The starting design is a 63-residue minibinder that lays two helices against a DUF2087 domain-containing protein from Bacillales.

Target sequence: MNLTAGISAEEKEKILANYFKGDFTNRIEVFPSKVKKKLVLLESIASRFDPDRTYTELQMNEILEKVYHDYVSIRRYLIEYGFFDRSKDGASYWIKE

Starting binder: NNHEGETPEEKRERKELQRILQKQISTLTEIIMFLEKQGASEAAIEMAKAIKEFLIRLLILVN

Backbone model:
Amino acid sequence: MNLTAGISAEEKEKILANYFKGDFTNRIEVFPSKVKKKLVLLESIASRFDPDRTYTELQMNEILEKVYHDYVSIRRYLIEYGFFDRSKDGASYWIKE
Amino acid sequence: NNHEGETPEEKRERKELQRILQKQISTLTEIIMFLEKQGASEAAIEMAKAIKEFLIRLLILVN
């Protein structure tokens, strides 16, 4: 499912540039509240993961903590909006097709 | 999604709908996690997930 359908590549680039400003990391300091911006950032963050791999919660956290200090919220958003799925026991996470 | 010709009033209604859908998706996510933890039937969990999928598709249309 393409959650950012209808948003041009140019607009996505502008949103991403506005939030990912760091010189030496692809970190954000603030996470947006507006739906459009939120989805664009989550799509970008999800692209850092291998679509053919499963991750534990700790493995996801290791990647997400390099992006945003409240990585638990990002992990929950990735599940909430369907970028990721997880096993019932929470042991495994993967990119949802 | 193409919002060409949208009036300011129509935009306000669309944004309000986005807010409502976002809240419903968030709430349903919590409900699904609760059902999984409580060992609810697989059928009940899959139904809740299908409803969530539908709400996400609506969110994409109004985004």

Every structure and binding effect here is predicted by computer, with nothing measured at the bench. Residues belong to the binder unless marked as the target's.

On the first helix, Q22 meets target V35 and Y81, I25 and T29 rest against target E80, and M33 and E36 engage target R86. On the second, K52 hydrogen-bonds to the backbone of target I79 and E80, while I56, L59 and I60 cover a largely hydrophobic patch made of target M1, L3, V35 and Y81. This design is our first template, the running best from which each mutant is made.

Problem: How is predicted binding affected by K37G/I60L?

Solution: Positively. Position 37 has no steady contact before or after, and L60 touches target M1 and L3 as I60 does. The differences lie elsewhere: E30 and K49 gain salt bridges to target R76 and D85 respectively, and I45 reaches target K88, while K52 and L59 lose some packing. The binder may be settling differently, though neither mutation can take sole credit. Both enter the template.

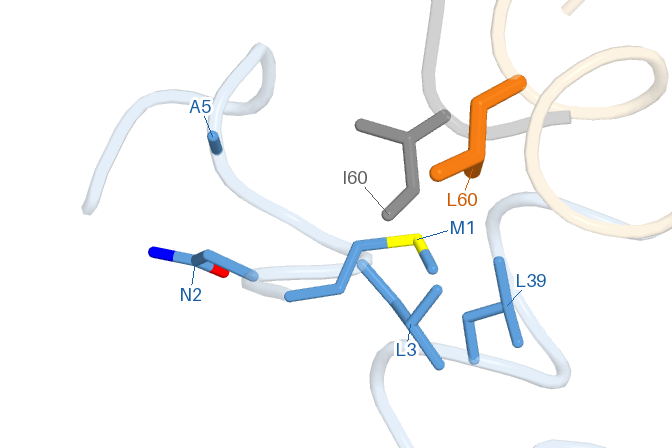
I60L near target M1, L3 and L39, with the old side chain gray, the new one orange and target residues blue. Throughout, dashed lines are the polar contacts of just the one model drawn; the description keeps to bonds found in a majority of the models.

Problem: What does T29Y/M33D/L60I do to predicted affinity?

Solution: It reduces it sharply, and the mutant cannot be placed reliably on the target. In the template, T29 lies against target E80, and M33 against target I79 and R86. Tyrosine may be too bulky and aspartate too short and polar, while L60I undoes an earlier mutation. The template stays.

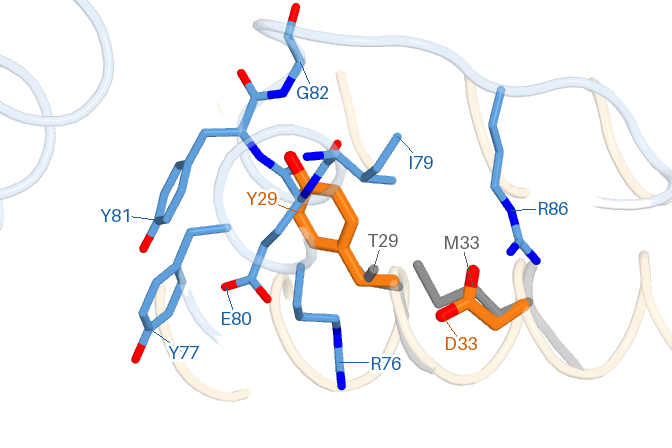
T29Y/M33D overlaid on the template's pose, near target I79, E80 and R86.

Problem: Give a verdict on E16M/Q24L/M33D: tighter, looser or the same?

Solution: Far looser, by prediction, with no dependable bound structure. Of these first-helix residues, only M33 has steady target contacts to lose. That makes M33D the natural suspect, although this mutant does not isolate it. We keep none of the three.

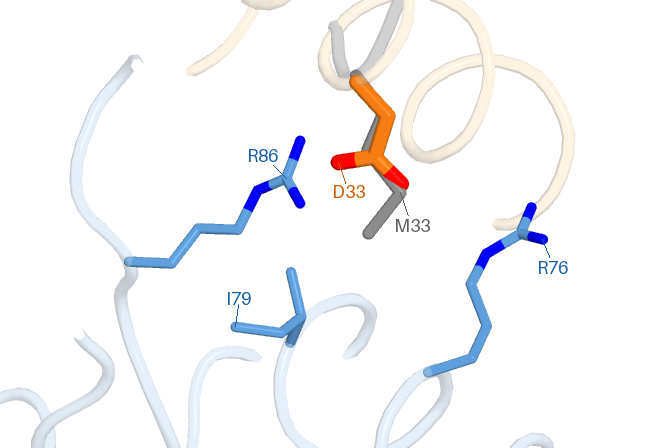
M33D laid onto the template's pose beside target R76, I79 and R86.

Problem: Tighter or looser binding after M33L?

Solution: Much looser in the model, which no longer settles on a pose. Leucine is hydrophobic too, but it is branched and shorter. Methionine's flexible reach is probably what lets it fit against target I79 and R86, and M33 remains.

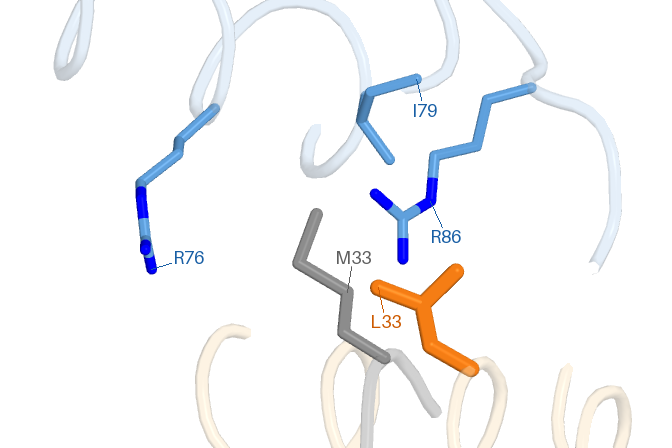
M33L with target R76, I79 and R86.

Problem: True or false: Q22M/T29H/E42W weakens predicted binding.

Solution: True, and greatly. In the template, Q22 leans on target V35, T29 meets target E80, and E42 on the second helix grazes target K88. The mutant has no trustworthy placement, so crowding by the new rings is only a guess. We set it aside.

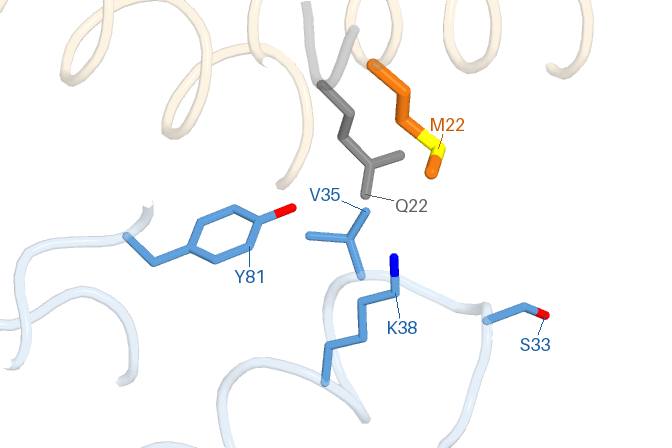
Q22M among target S33, V35, K38 and Y81.

Problem: How does computed binding respond to E30D?

Solution: Very positively. D30 gives up the packing that E30 makes against target R76 but keeps the salt bridge, and S26, a helical turn away, gains a hydrogen bond to the same arginine. A side chain shorter by one carbon plausibly holds that arginine where both residues can reach it. E30D joins the template.

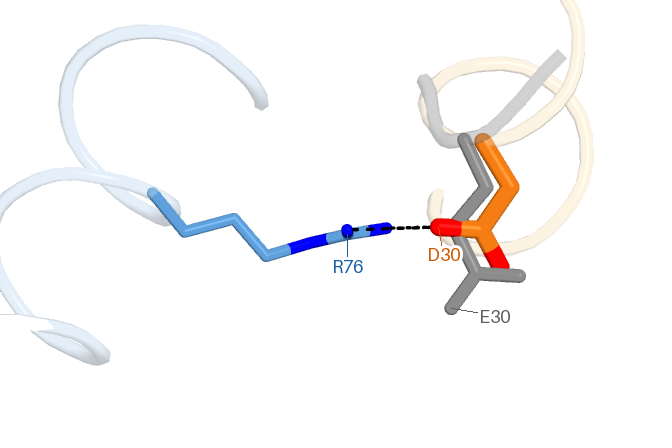
E30D beside target R76.

Problem: What does M33G/L59S do to affinity for the target?

Solution: It cuts predicted affinity steeply, leaving no credible complex. Glycine removes the side chain that covers target I79 and R86, and serine puts a small polar group where L59 meets target V35. Each helix probably loses a hydrophobic contact, and the template is unchanged.

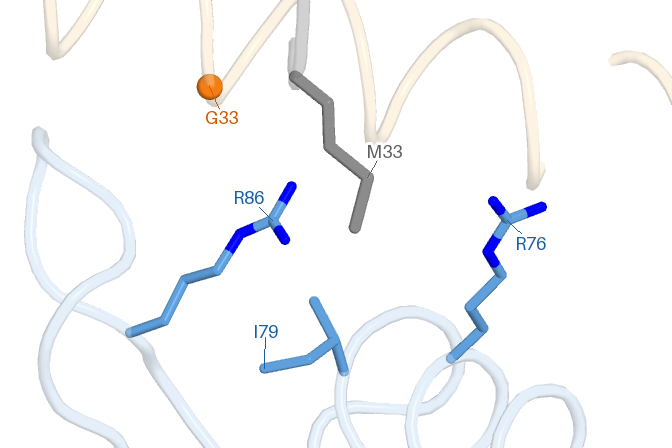
M33G near target R76, I79 and R86.

Problem: Your verdict on Q22H: tighter, looser or the same?

Solution: Far looser, the model says. Q22 sits against target V35, whereas H22 only brushes target S33, K38 and Y81. I56 and R57 pick up target L3, but E36 loses its salt bridge to target R86, I45 leaves target K88, and K15 nears the like-charged target K34. The ring seems to shift the interface unfavorably, so Q22 stays in the template.

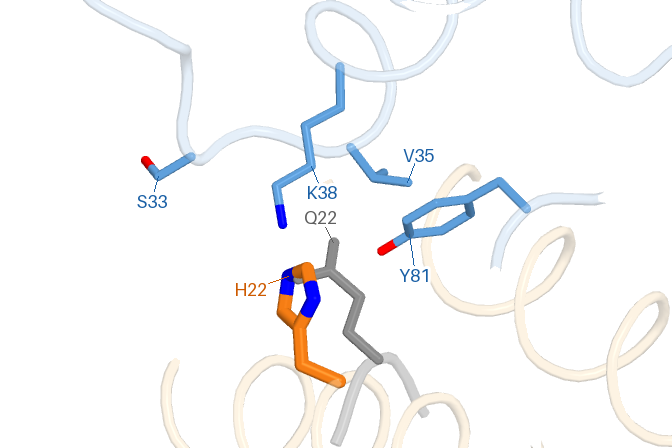
Q22H with target S33, V35, K38 and Y81.

Problem: Is binding tighter or looser after D30Y/R57V?

Solution: It is predicted to be much looser, and the binder's position becomes uncertain. Neutral tyrosine cannot replace the salt bridge from D30 to target R76, and valine may not reach target M1 as R57 does. Either could matter, and we carry neither forward.

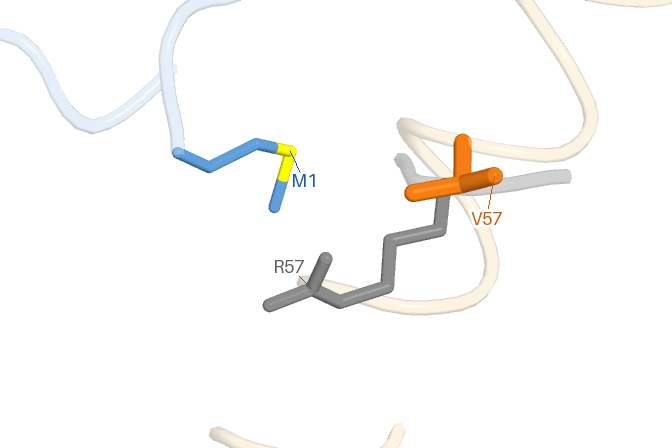
R57V beside target M1.

Problem: True or false: T29R/E42Q/R57D makes this a weaker binder.

Solution: True, far weaker by prediction, with no reliable pose. The template tucks T29 against target R76 and E80, where a second arginine could bring crowding and repulsion. E42Q removes the charge that now pairs with target K88, and R57D shortens the side chain lying on target M1. We cannot separate these effects, and the template stands.

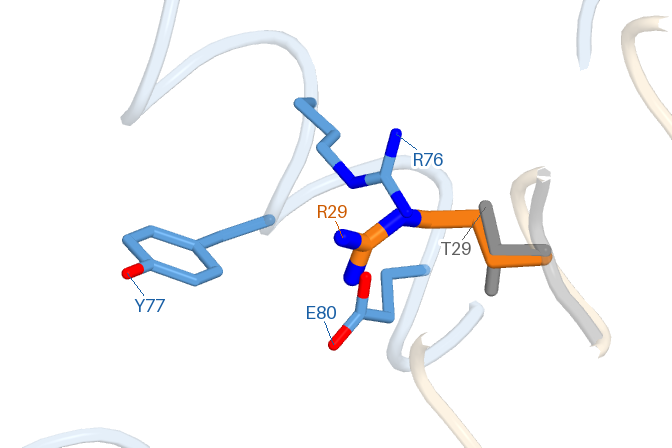
T29R overlaid on the template's pose, with target R76, Y77 and E80.

Problem: How is modelled binding affected by M33D alone?

Solution: Very negatively, and no convincing complex forms. An acid might seem to suit the neighboring target R76 and R86. Yet M33 supplies nonpolar packing against target I79 and R86, which a short carboxylate apparently cannot replace. We keep methionine.

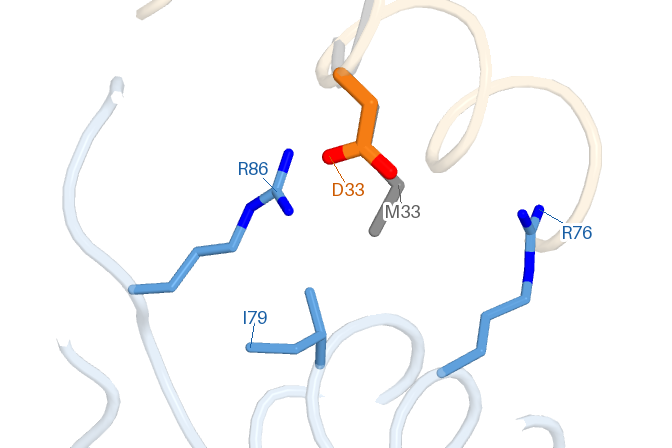
M33D placed on the template's pose, near target R76, I79 and R86.

Problem: What does D30E/M33F/M47I do to expected affinity?

Solution: It lowers it a great deal. E30 still pairs with target R76, F33 still touches target I79 and R86, and position 47 has no steady contact either way. However, target R76 loses its backbone hydrogen bond from S26 and its packing with T29. Reversing E30D probably explains part of the drop, so phenylalanine's own effect is unclear. The template holds.

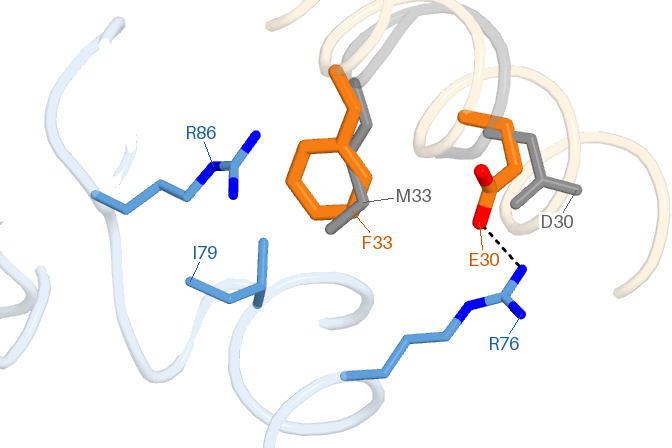
M33F and D30E with target R76, I79 and R86.

Problem: Give a verdict on E42K: tighter, looser or the same?

Solution: Looser, as computed. E42 forms a salt bridge with target K88, while K42 finds no steady partner, and I45 also loses touch with that lysine. Swapping attraction for repulsion likely loosens this end of the second helix. E42 is retained.

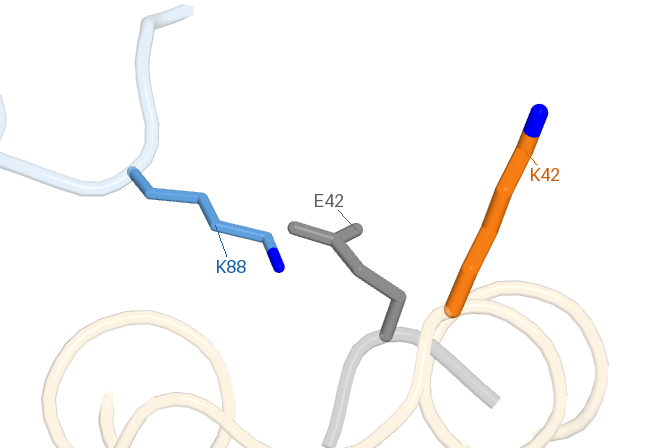
E42K beside target K88.

Problem: Tighter or looser binding after K49R/R57A/L59F?

Solution: Far looser in the prediction, with no clear placement. All three lie on the second helix. Arginine keeps the charge with which K49 pairs with target D85 but alters its geometry, alanine trims the side chain touching target M1, and phenylalanine adds bulk by target V35. The contacts single out no cause, and the mutant is dropped.

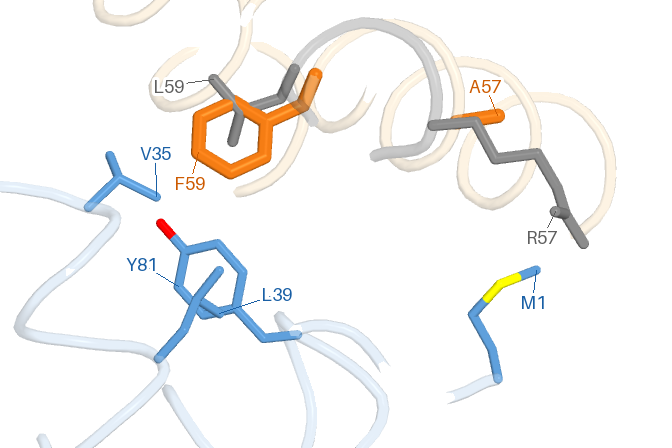
L59F and R57A near target M1, V35, L39 and Y81.

Problem: True or false: T29S weakens binding to the target.

Solution: True, predicted binding becomes much weaker and the pose is no longer dependable. Serine keeps the hydroxyl but lacks threonine's methyl group, which presumably helps fill the space against target R76 and E80. T29 stays.

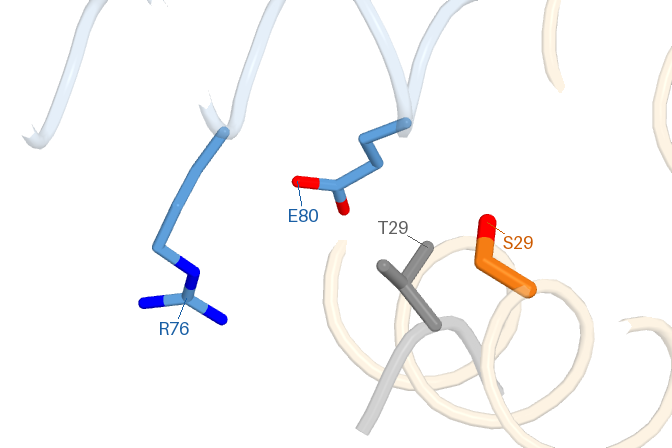
T29S with target R76 and E80.

Problem: How is predicted binding affected by Q22W/S26R?

Solution: Very negatively, with no well-defined complex. Tryptophan may crowd the spot where Q22 meets target V35. S26 hydrogen-bonds to target R76, so an arginine there would set two positive charges side by side. Neither mutation is kept.

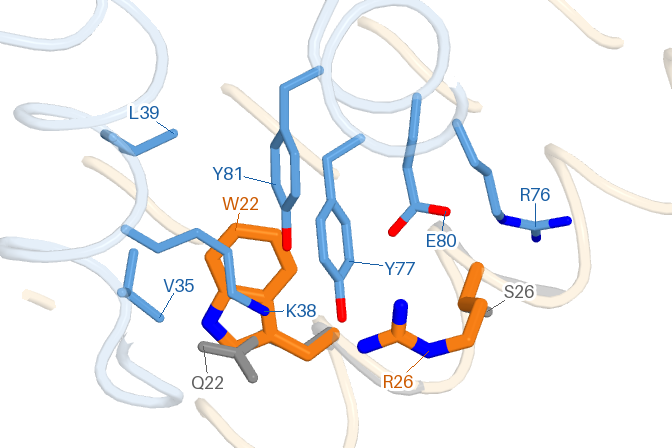
Q22W/S26R laid onto the template's pose, near target V35, R76, E80 and Y81.

Problem: What does Q18A/Q22H/N63D do to predicted affinity?

Solution: It raises it. Position 18 has no steady contact in either form, and H22 again trades packing on target V35 for glancing touches. At the binder's tail, N63 only skims target V35 and K36, whereas D63 nestles against target K34 and V35 and makes backbone-mediated hydrogen bonds with both. T29 gains a hydrogen bond to target E80 and I56 reaches target L3, although E36 and I45 lose contacts and K49 nears the like-charged target K96.

Since Q22H alone fares badly, its companions presumably offset or alter its effect. An acid beside a lysine-rich stretch makes N63D the likelier helper, but no mutant isolates it. All three are kept.

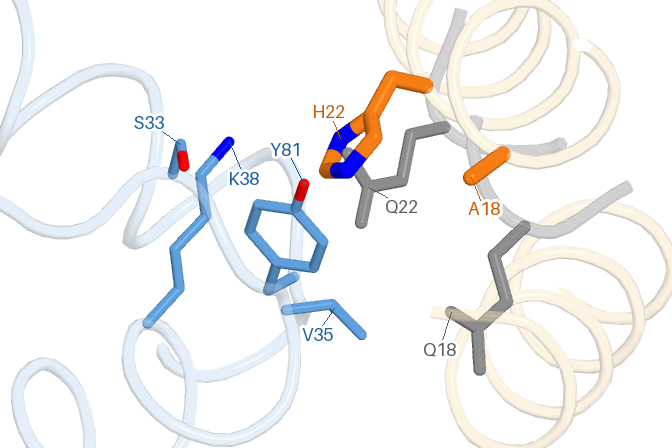
Q22H and Q18A with target S33, V35, K38 and Y81.

This mutant is the best design overall. It carries Q18A/Q22H/E30D/K37G/I60L/N63D, has a confidently modelled interface, and is predicted to bind far better than the start.

Final binder: NNHEGETPEEKRERKELARILHKQISTLTDIIMFLEGQGASEAAIEMAKAIKEFLIRLLLLVD

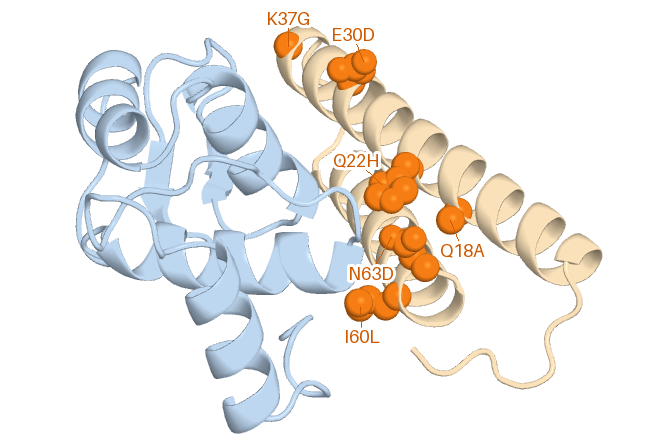
The whole final complex, with the target pale blue, the binder pale orange and side chains that differ from the start as orange spheres.

So what does this target want? On the first helix, the predictions favor compact side chains around target R76: S26 to hydrogen-bond, T29 to pack, and aspartate over glutamate at 30 for the salt bridge. Beside them, they favor a flexible methionine at 33 against target I79 and R86.

On the second helix, they favor an acid over lysine at 42, near target K88. The best model also pairs K49 with target D85, bonds K52 to the backbone of target E80, spreads hydrophobic I56, L59 and L60 over target L3, V35, L39 and Y81, and ends with an aspartate by target K34, though none of these is tested alone.

The predictions argue against leucine or aspartate at 33, serine at 29, and histidine at 22 on its own. Bulky residues at 26, 29 and 30 also look unfavorable, with less certainty because they appear only alongside other mutations.